# Interface replacements in a nanobody against a DUF2218 domain-containing protein

Target, a DUF2218 domain-containing protein from Pseudomonadota: MTEQTPTPQKGNWSVNATAIIATESARRYLGQFVSHFAHKLPAAREADNSQGEVSFATGLCTLDADAQKLSIIVNAGSVEDLTRLKDVVDRHLLRFAFREDLQINWR

Starting nanobody, numbered sequentially along its chain: QLQLVESGGGLVQAGGSLRLSCTASGSVSYMGWFRQGPGKEREFVAYININLRITYYADSVKGRFTISRDNAKNTLYLQMNSLKSEDTAVYYCAAFNIRRGEPEVWGKGTRVTVSS

Computed backbone of the complex, before any changes:
Amino acid sequence: MTEQTPTPQKGNWSVNATAIIATESARRYLGQFVSHFAHKLPAAREADNSQGEVSFATGLCTLDADAQKLSIIVNAGSVEDLTRLKDVVDRHLLRFAFREDLQINWR
Amino acid sequence: QLQLVESGGGLVQAGGSLRLSCTASGSVSYMGWFRQGPGKEREFVAYININLRITYYADSVKGRFTISRDNAKNTLYLQMNSLKSEDTAVYYCAAFNIRRGEPEVWGKGTRVTVSS
């Protein structure tokens, strides 16, 4: 039987990457990020924007915000999908943070 | 350092049930179960986002397995019902605390063997 790599499954932890982003605006960015995708994708967040999650076709993005930082993990079923998801996160956060220079370093 | 201890694995006949447990030594944002069958790559089984209380299951186990958590004991459970021989694997608990930025932590695994 040929092993099939499935289309991305929600919650797949085959590969992941994390970023911790220093900012005093973490809750606002979390809210903007989750709300942006909630129109098209399964998404949830706490009312105070402290926690959020967006389910992409290619993987899962989870966010945590406090007063000093935005913490993000992305999970995907392949390195290729992980790279694409990191790019989506980067582009959107940098756009929302037009008033400051965010440094996003994935680990 | 966050540590995870799994238990509950064993030998069971097809159609039977087992409950796996995983206790975390510290604060976690996520916990989940993965498994690796003989000659196969590790695969996702079930996942819980603790704060949002959202659960996910692999299609192969949906309806048969239930993930749950006892927050007071910092313990994750996997209830496995209607077991099949294809469920034979080493089951690993994994956990992560998103705020700490540390690598995902894995337990040593617990073996489940389902006999015909």

All structures and binding effects described here came from computation rather than measurement.

## Polar contacts with target Asn16 and Glu53

Following E104A, the complex showed impaired predicted binding relative to the starting design, the first incumbent. Binder Glu104 had rested against target Trp13 and hydrogen-bonded to Asn16, whereas alanine kept no steady contact, probably for lack of reach. Binder Tyr56 and Phe96 also lost their packing against target Glu53 and Thr18, respectively.

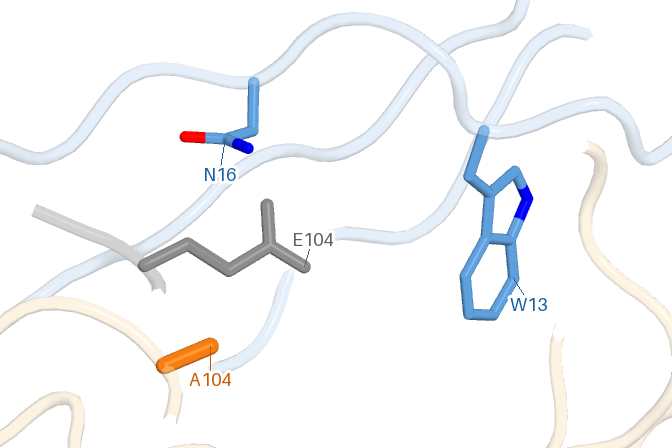
E104A beside target Trp13 and Asn16, with the old side chain in gray, the new one in orange and target residues in blue. These views use one predicted model apiece and draw its polar contacts as dashes; the description keeps to bonds found in a majority of the models.

With N49S in place, the binder was predicted to bind far worse. Its Asn49 had hydrogen-bonded to target Glu53, and the variant could not be placed reliably on the target. Serine can also donate a hydrogen bond, but its shorter side chain may have suited the spacing poorly.

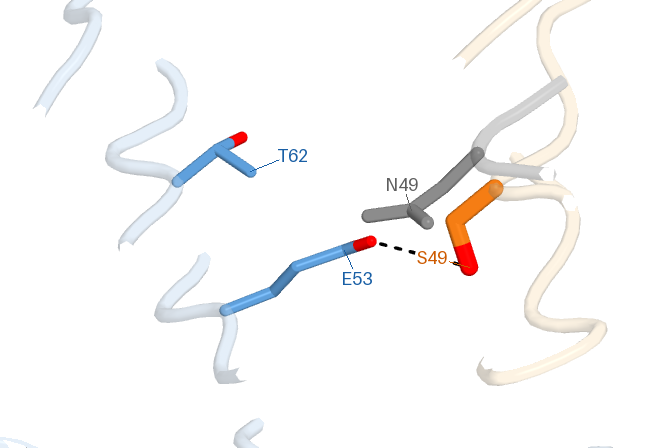
N49S beside target Glu53 and Thr62.

## Packing against the target's strands

For the binder carrying Y30L+L52H+R99N, modelled association was strongly disfavored relative to the incumbent. Binder Tyr30 had lain against target Trp13 and Ile73, Leu52 against target Arg45, Glu46 and Gln51 through Glu53, and Arg99 had formed a salt bridge with target Asp64. No dependable binding mode emerged, and the loss could not be assigned to any one replacement.

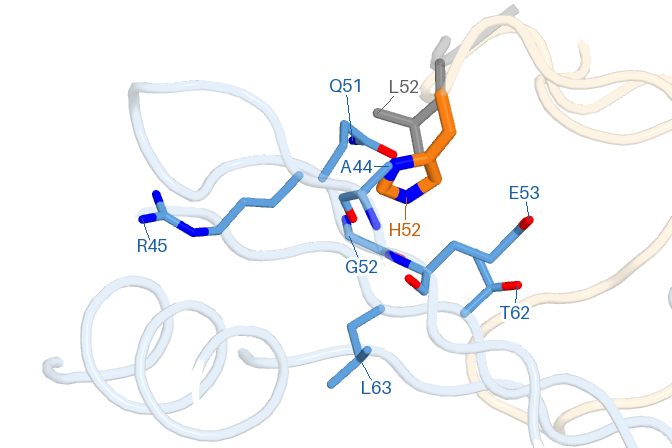
L52H, laid onto the incumbent's pose, near target Arg45, Gln51, Gly52 and Glu53.

Following I98H, computed binding was severely impaired. Binder Ile98 had spanned two target strands, touching Thr62 through Asp64 and Ser71 through Ile73. The variant's placement was uncertain, but a flat, polar imidazole was probably a poor substitute for an aliphatic group on this surface.

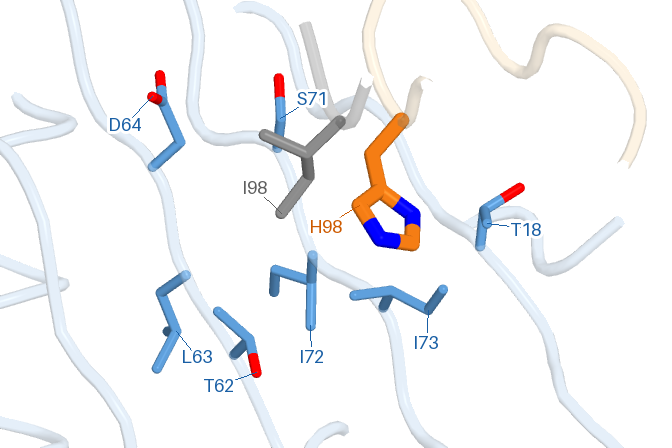
I98H, laid onto the incumbent's pose, among target Thr62, Asp64, Ser71 and Ile73.

With L52I alone, the binder was expected to bind much less well. Its Leu52 had covered the target patch around Arg45 and Gly52, and the isomer yielded no convincing complex. Because isoleucine is similarly hydrophobic but branches nearer the backbone, the result suggested that shape mattered here.

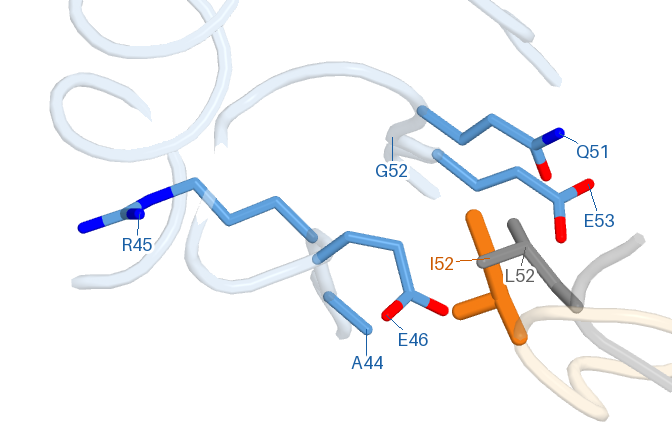
L52I against target Ala44 through Glu46 and Gln51 through Glu53.

## Around target Gln51, Glu53 and Asp64

For the binder carrying G32V+N49S, predicted association was disfavored relative to the incumbent. Binder position 32 made no steady target contact before or after, while Ser49 kept the hydrogen bond to target Glu53 in a shifted pose. Binder Ile54 gained packing on that glutamate and Arg99 bonded to the backbone of target Ala65, but binder Tyr56 lost target Glu53 and binder Leu52 lost target Gln51. The penalty was smaller than for N49S alone, so Val32 may have compensated indirectly.

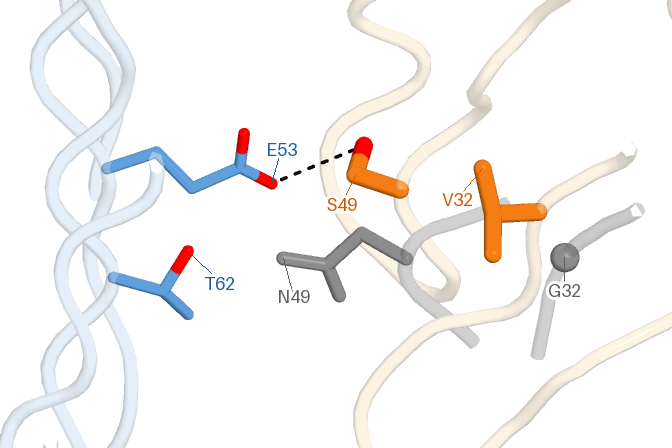
G32V+N49S with target Glu53 and Thr62.

Following N51D+R99N, the complex showed greatly impaired binding in the prediction. Binder Asn51 had packed against and hydrogen-bonded to target Gln51, and binder Arg99 had paired with target Asp64. The new contacts could not be established. Adding a negative charge while removing a positive one plausibly suited a surface bearing Glu53 and Asp64 poorly, although neither replacement was tested alone.

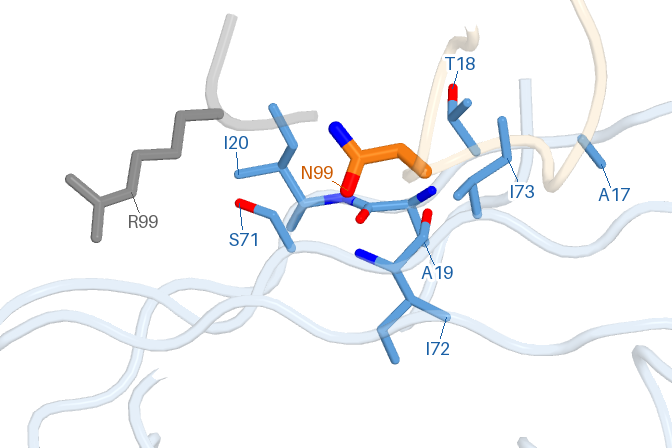
R99N, laid onto the incumbent's pose, near target Thr18, Ile20, Ser71 and Ile73.

With Y30E+L52Y+I98H in place, the binder was modelled as binding far worse. Its Tyr30, Leu52 and Ile98 had all supplied packing, and they became charged, bulkier and more polar, respectively. No trustworthy pose resulted. I98H had been similarly damaging alone, so the variant revealed little about the other two replacements.

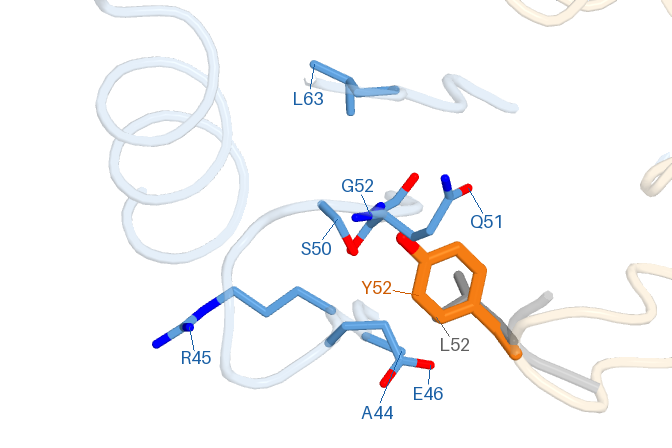
L52Y, laid onto the incumbent's pose, near target Arg45, Glu46, Gln51 and Gly52.

For the binder carrying N49K, computed association was heavily disfavored. Lysine might in principle have turned the hydrogen bond from binder Asn49 to target Glu53 into a salt bridge, yet the variant found no well-defined placement. Together with the serine variants, this suggested that side-chain length and geometry counted for more than complementary charge.

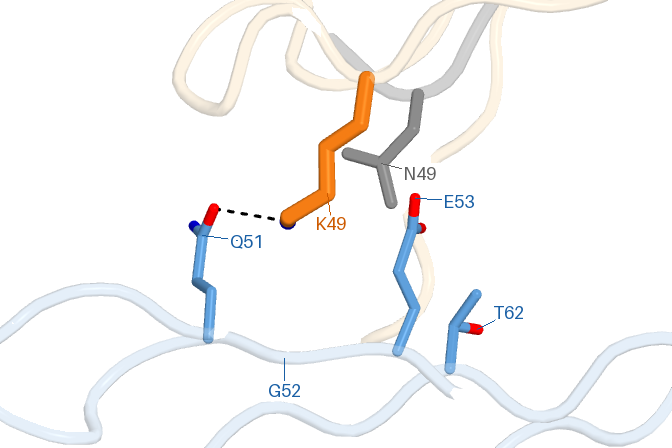
N49K beside target Gln51, Gly52, Glu53 and Thr62.

## The surfaces at target Trp13 and Ile20

Following Y47I+G101F, predicted binding fell sharply. Binder Tyr47 had packed against target Trp13 and Leu60 and hydrogen-bonded to Glu53, while binder Gly101 had only grazed target Thr18 and Ile20. The complex was too uncertain to interpret, and either the lost aromatic ring or the added bulk in the loop could have been responsible.

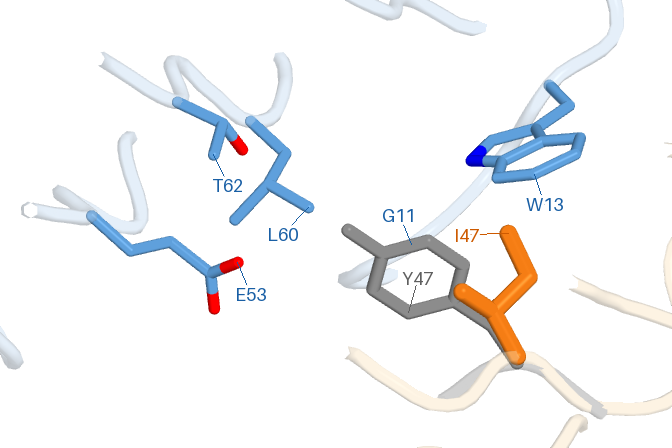
Y47I, laid onto the incumbent's pose, near target Trp13, Glu53 and Leu60.

With Y47F in place, the binder was predicted to bind better, and it became the incumbent. Removing the hydroxyl eliminated this residue's hydrogen bond to target Glu53, and of the former packing on target Trp13 and Leu60 only a light touch on Trp13 remained. These contacts did not explain the gain, but they indicated that the hydrogen bond was dispensable in this background.

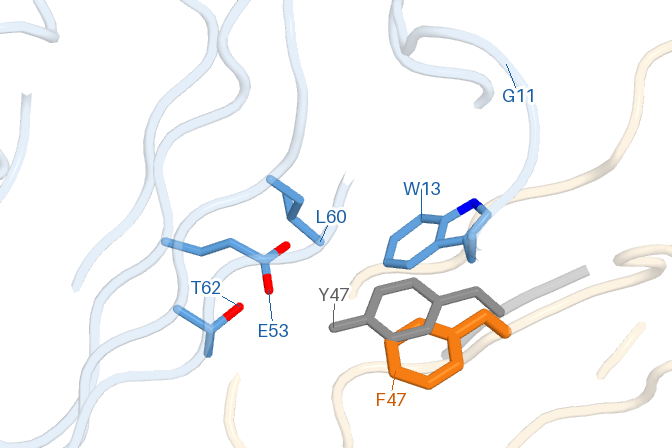
Y47F beside target Trp13, Glu53 and Leu60.

For the binder carrying G101A, modelled association was strongly disfavored relative to the Phe47 incumbent. There, the backbone of binder Gly101 had hydrogen-bonded to target Arg107, whereas the alanine variant had no reliable pose. So large an effect from a methyl group suggested that the loop needed either a backbone conformation favored by glycine or the clearance it provides.

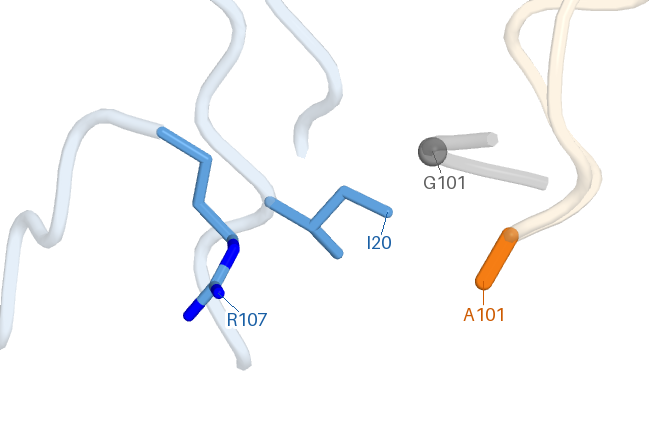
G101A with target Ile20 and Arg107.

## The CDR3 loop and the strand bearing target Ile73

Following F96G+I98V+E104L, the complex showed greatly improved predicted binding, and all three replacements joined Phe47 in the incumbent. Binder Gly96 gave up the ring's packing on target Thr18 and Ile73. Binder Val98 retained target Thr62 through Asp64, Ser71 and Ile73, losing only Ile72, and binder Leu104 packed against target Asn75 where glutamate had merely brushed Asn16.

Elsewhere, binder Phe34 gained packing on target Trp13, binder Pro103 met target Asn16, and the backbone of binder Arg99 bonded to target Ser71. The loop may have settled more comfortably against the strands, but the variant did not separate the three contributions.

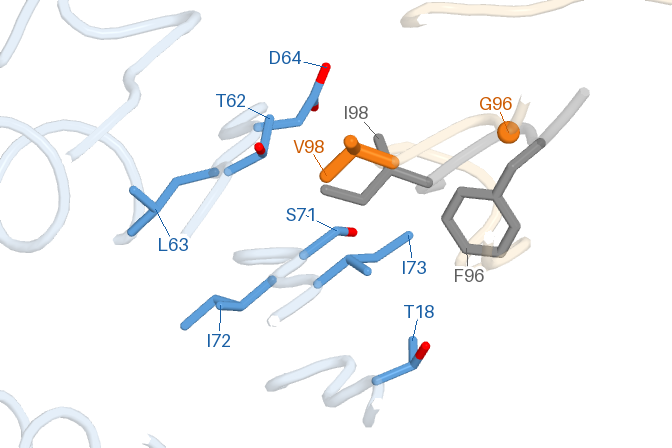
F96G+I98V near target Thr18, Thr62 through Asp64 and Ser71 through Ile73.

With Y30L+I54T+G96F in place, the binder was expected to bind worse, and the incumbent stood. Binder Tyr30 had packed on target Ile73 and hydrogen-bonded to Asn75, whereas leucine lay against target Thr62. Binder position 54 exchanged target Ala44 for packing and a hydrogen bond with Glu53, and the restored Phe96 reached target Asn16, Ile73 and Asn75. Among other shifts, binder Asn49, Val98 and Pro103 lost packing on target Glu53, Leu63 and Asn16, respectively. The added contacts apparently did not offset those displaced.

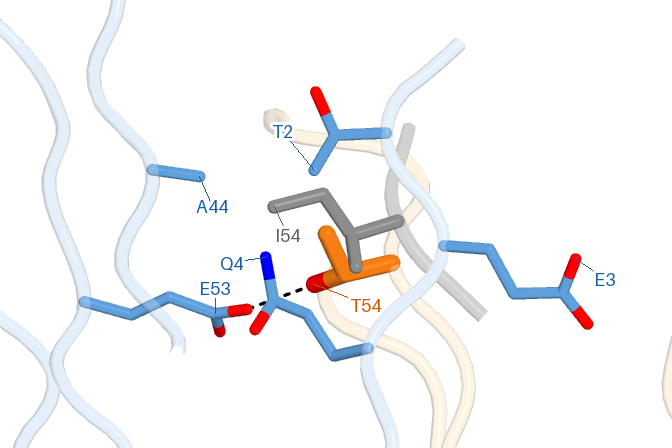
I54T near target Gln4, Ala44 and Glu53.

For the binder carrying E102G, computed association was far less favorable than for the incumbent. Binder Glu102 had scarcely contacted target Ile73, and glycine gained a backbone hydrogen bond to target Thr18 while binder Val98 regained target Ile72. However, the bond from the binder's Arg99 backbone to target Ser71 disappeared, as did the packing of binder Pro103 on target Asn16. Glycine may have loosened or rearranged the loop that held those contacts.

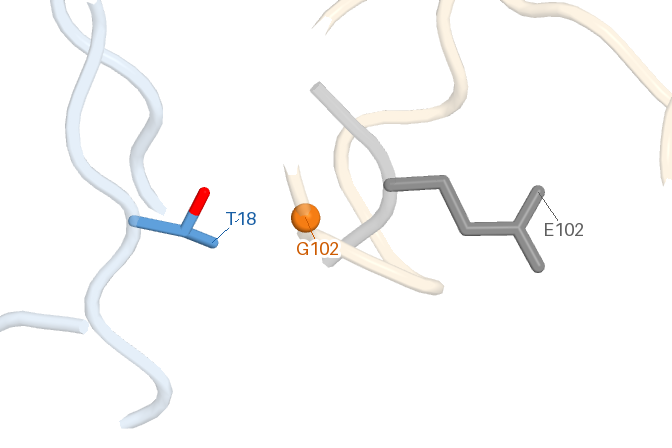
E102G beside target Thr18.

## Aromatic residues facing target Glu53 and Thr62

Following F47Y+G96F, modelled binding improved, and this variant, with both starting residues restored, became the incumbent. Binder Phe47 had rested on target Trp13, whereas tyrosine packed against target Gln9 and Glu53 and hydrogen-bonded to the latter. Binder Phe96 covered target Thr62 and Ile73, where glycine had made no steady contact.

Binder Tyr30 moved from target Ile73 to Trp13 and Leu60, binder Phe44 moved from target Pro8 to Gln9, and binder Asn49 lost packing on target Glu53. Since Y47F had helped earlier, either the preference at position 47 depended on its surroundings or Phe96 outweighed a cost of tyrosine.

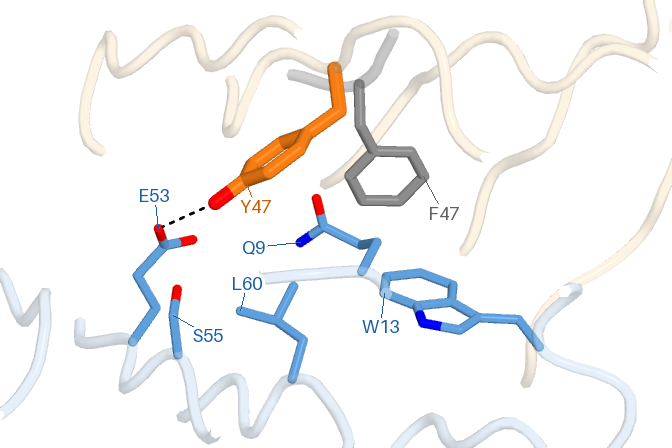
F47Y among target Gln9, Trp13, Glu53 and Leu60.

With F96Y+R100M in place, the binder was predicted to bind much worse. Its Tyr96 kept the packing on target Thr62 and Ile73 and added a hydrogen bond to Thr62, while position 100 only skimmed target Ile20 with either side chain. The backbone of binder Gly101 gained a bond to target Thr18, but binder Phe44 and Tyr47 both lost packing on target Gln9. Burying a hydroxyl or removing a positive charge could each have been costly, and the two were not distinguished.

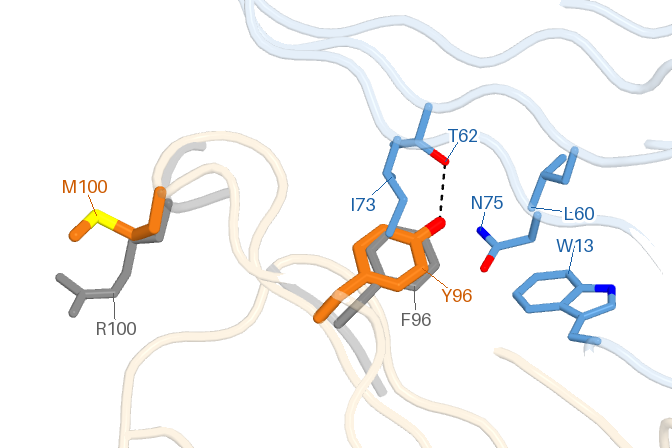
F96Y+R100M with target Trp13, Leu60, Thr62, Ile73 and Asn75.

For the binder carrying Y56L+N97D, predicted association was strongly disfavored, leaving the incumbent unchanged. Binder position 56 traded marginal contact with target Gln4 and Glu53 for equally marginal contact with Pro8, and position 97 stayed at the edge of target Ile73. Binder Tyr47 lost target Gln9, and binder Arg99 lost its backbone bond to target Ser71, although it also moved away from the like charge of target Lys69. The direct contacts did not explain so large a loss, which may have reflected altered loop support or the added negative charge.

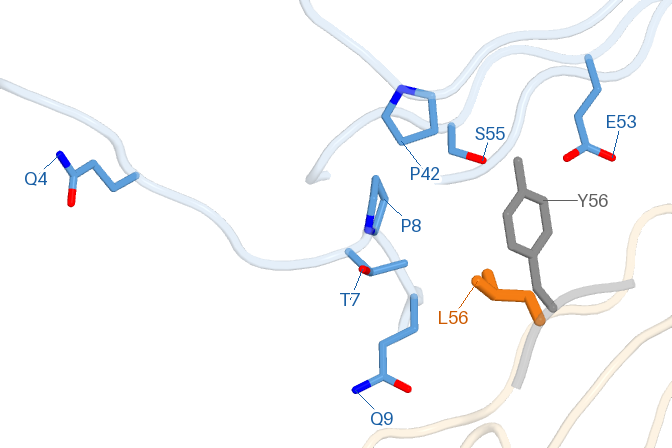
Y56L near target Gln4, Pro8, Glu53 and Ser55.

## The resulting interface

The best design overall was the incumbent produced by F47Y+G96F. It differed from the start only by I98V+E104L, had a confidently modelled interface, and was predicted to bind far better. Neither replacement was tested alone, so the gain belonged to the pair.

Its sequence was: QLQLVESGGGLVQAGGSLRLSCTASGSVSYMGWFRQGPGKEREFVAYININLRITYYADSVKGRFTISRDNAKNTLYLQMNSLKSEDTAVYYCAAFNVRRGEPLVWGKGTRVTVSS

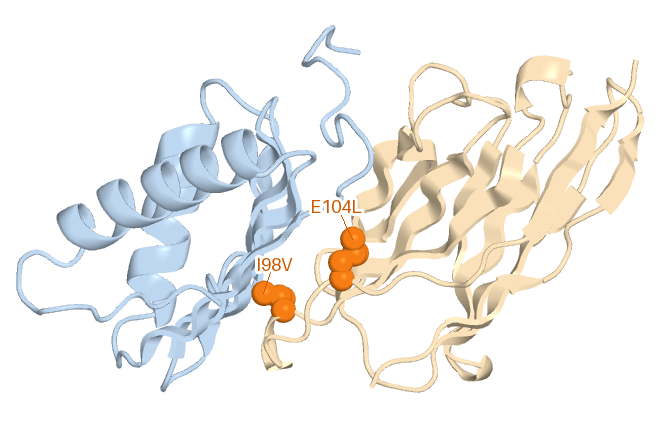
The whole final complex, with the target in pale blue, the binder in pale orange and the side chains changed by I98V+E104L as orange spheres.

## What the target favored in a binder

The predictions favored aliphatic side chains of a particular shape on the target's strands. Binder Leu52 covered target Ala44 through Glu46 and Gln51 through Glu53, while binder Val98 spanned target Thr62 through Asp64 and Ser71 through Ile73. Hydrophobic and aromatic residues extended the interface, with binder Tyr30, Phe34 and Leu104 on target Trp13, binder Phe96 on target Thr62 and Ile73, and binder Phe44 on target Thr7 and Gln9. At binder position 47, both phenylalanine and tyrosine appeared in improved variants.

The favored polar contacts ran from binder Asn49 and Tyr47 to target Glu53, from binder Asn51 to target Gln51, and from binder Arg42 to the backbone of target Asn12. Binder Arg99 supplied a salt bridge to target Asp64 and a backbone bond to Ser71.

The predictions argued against serine or lysine at binder position 49, isoleucine at 52, histidine at 98 and alanine at 104, and less conclusively against combinations that removed Arg99 or Arg100 or introduced aspartate. They also favored keeping binder Gly101 and Glu102, whose few target contacts understated how much their replacement cost in computed binding.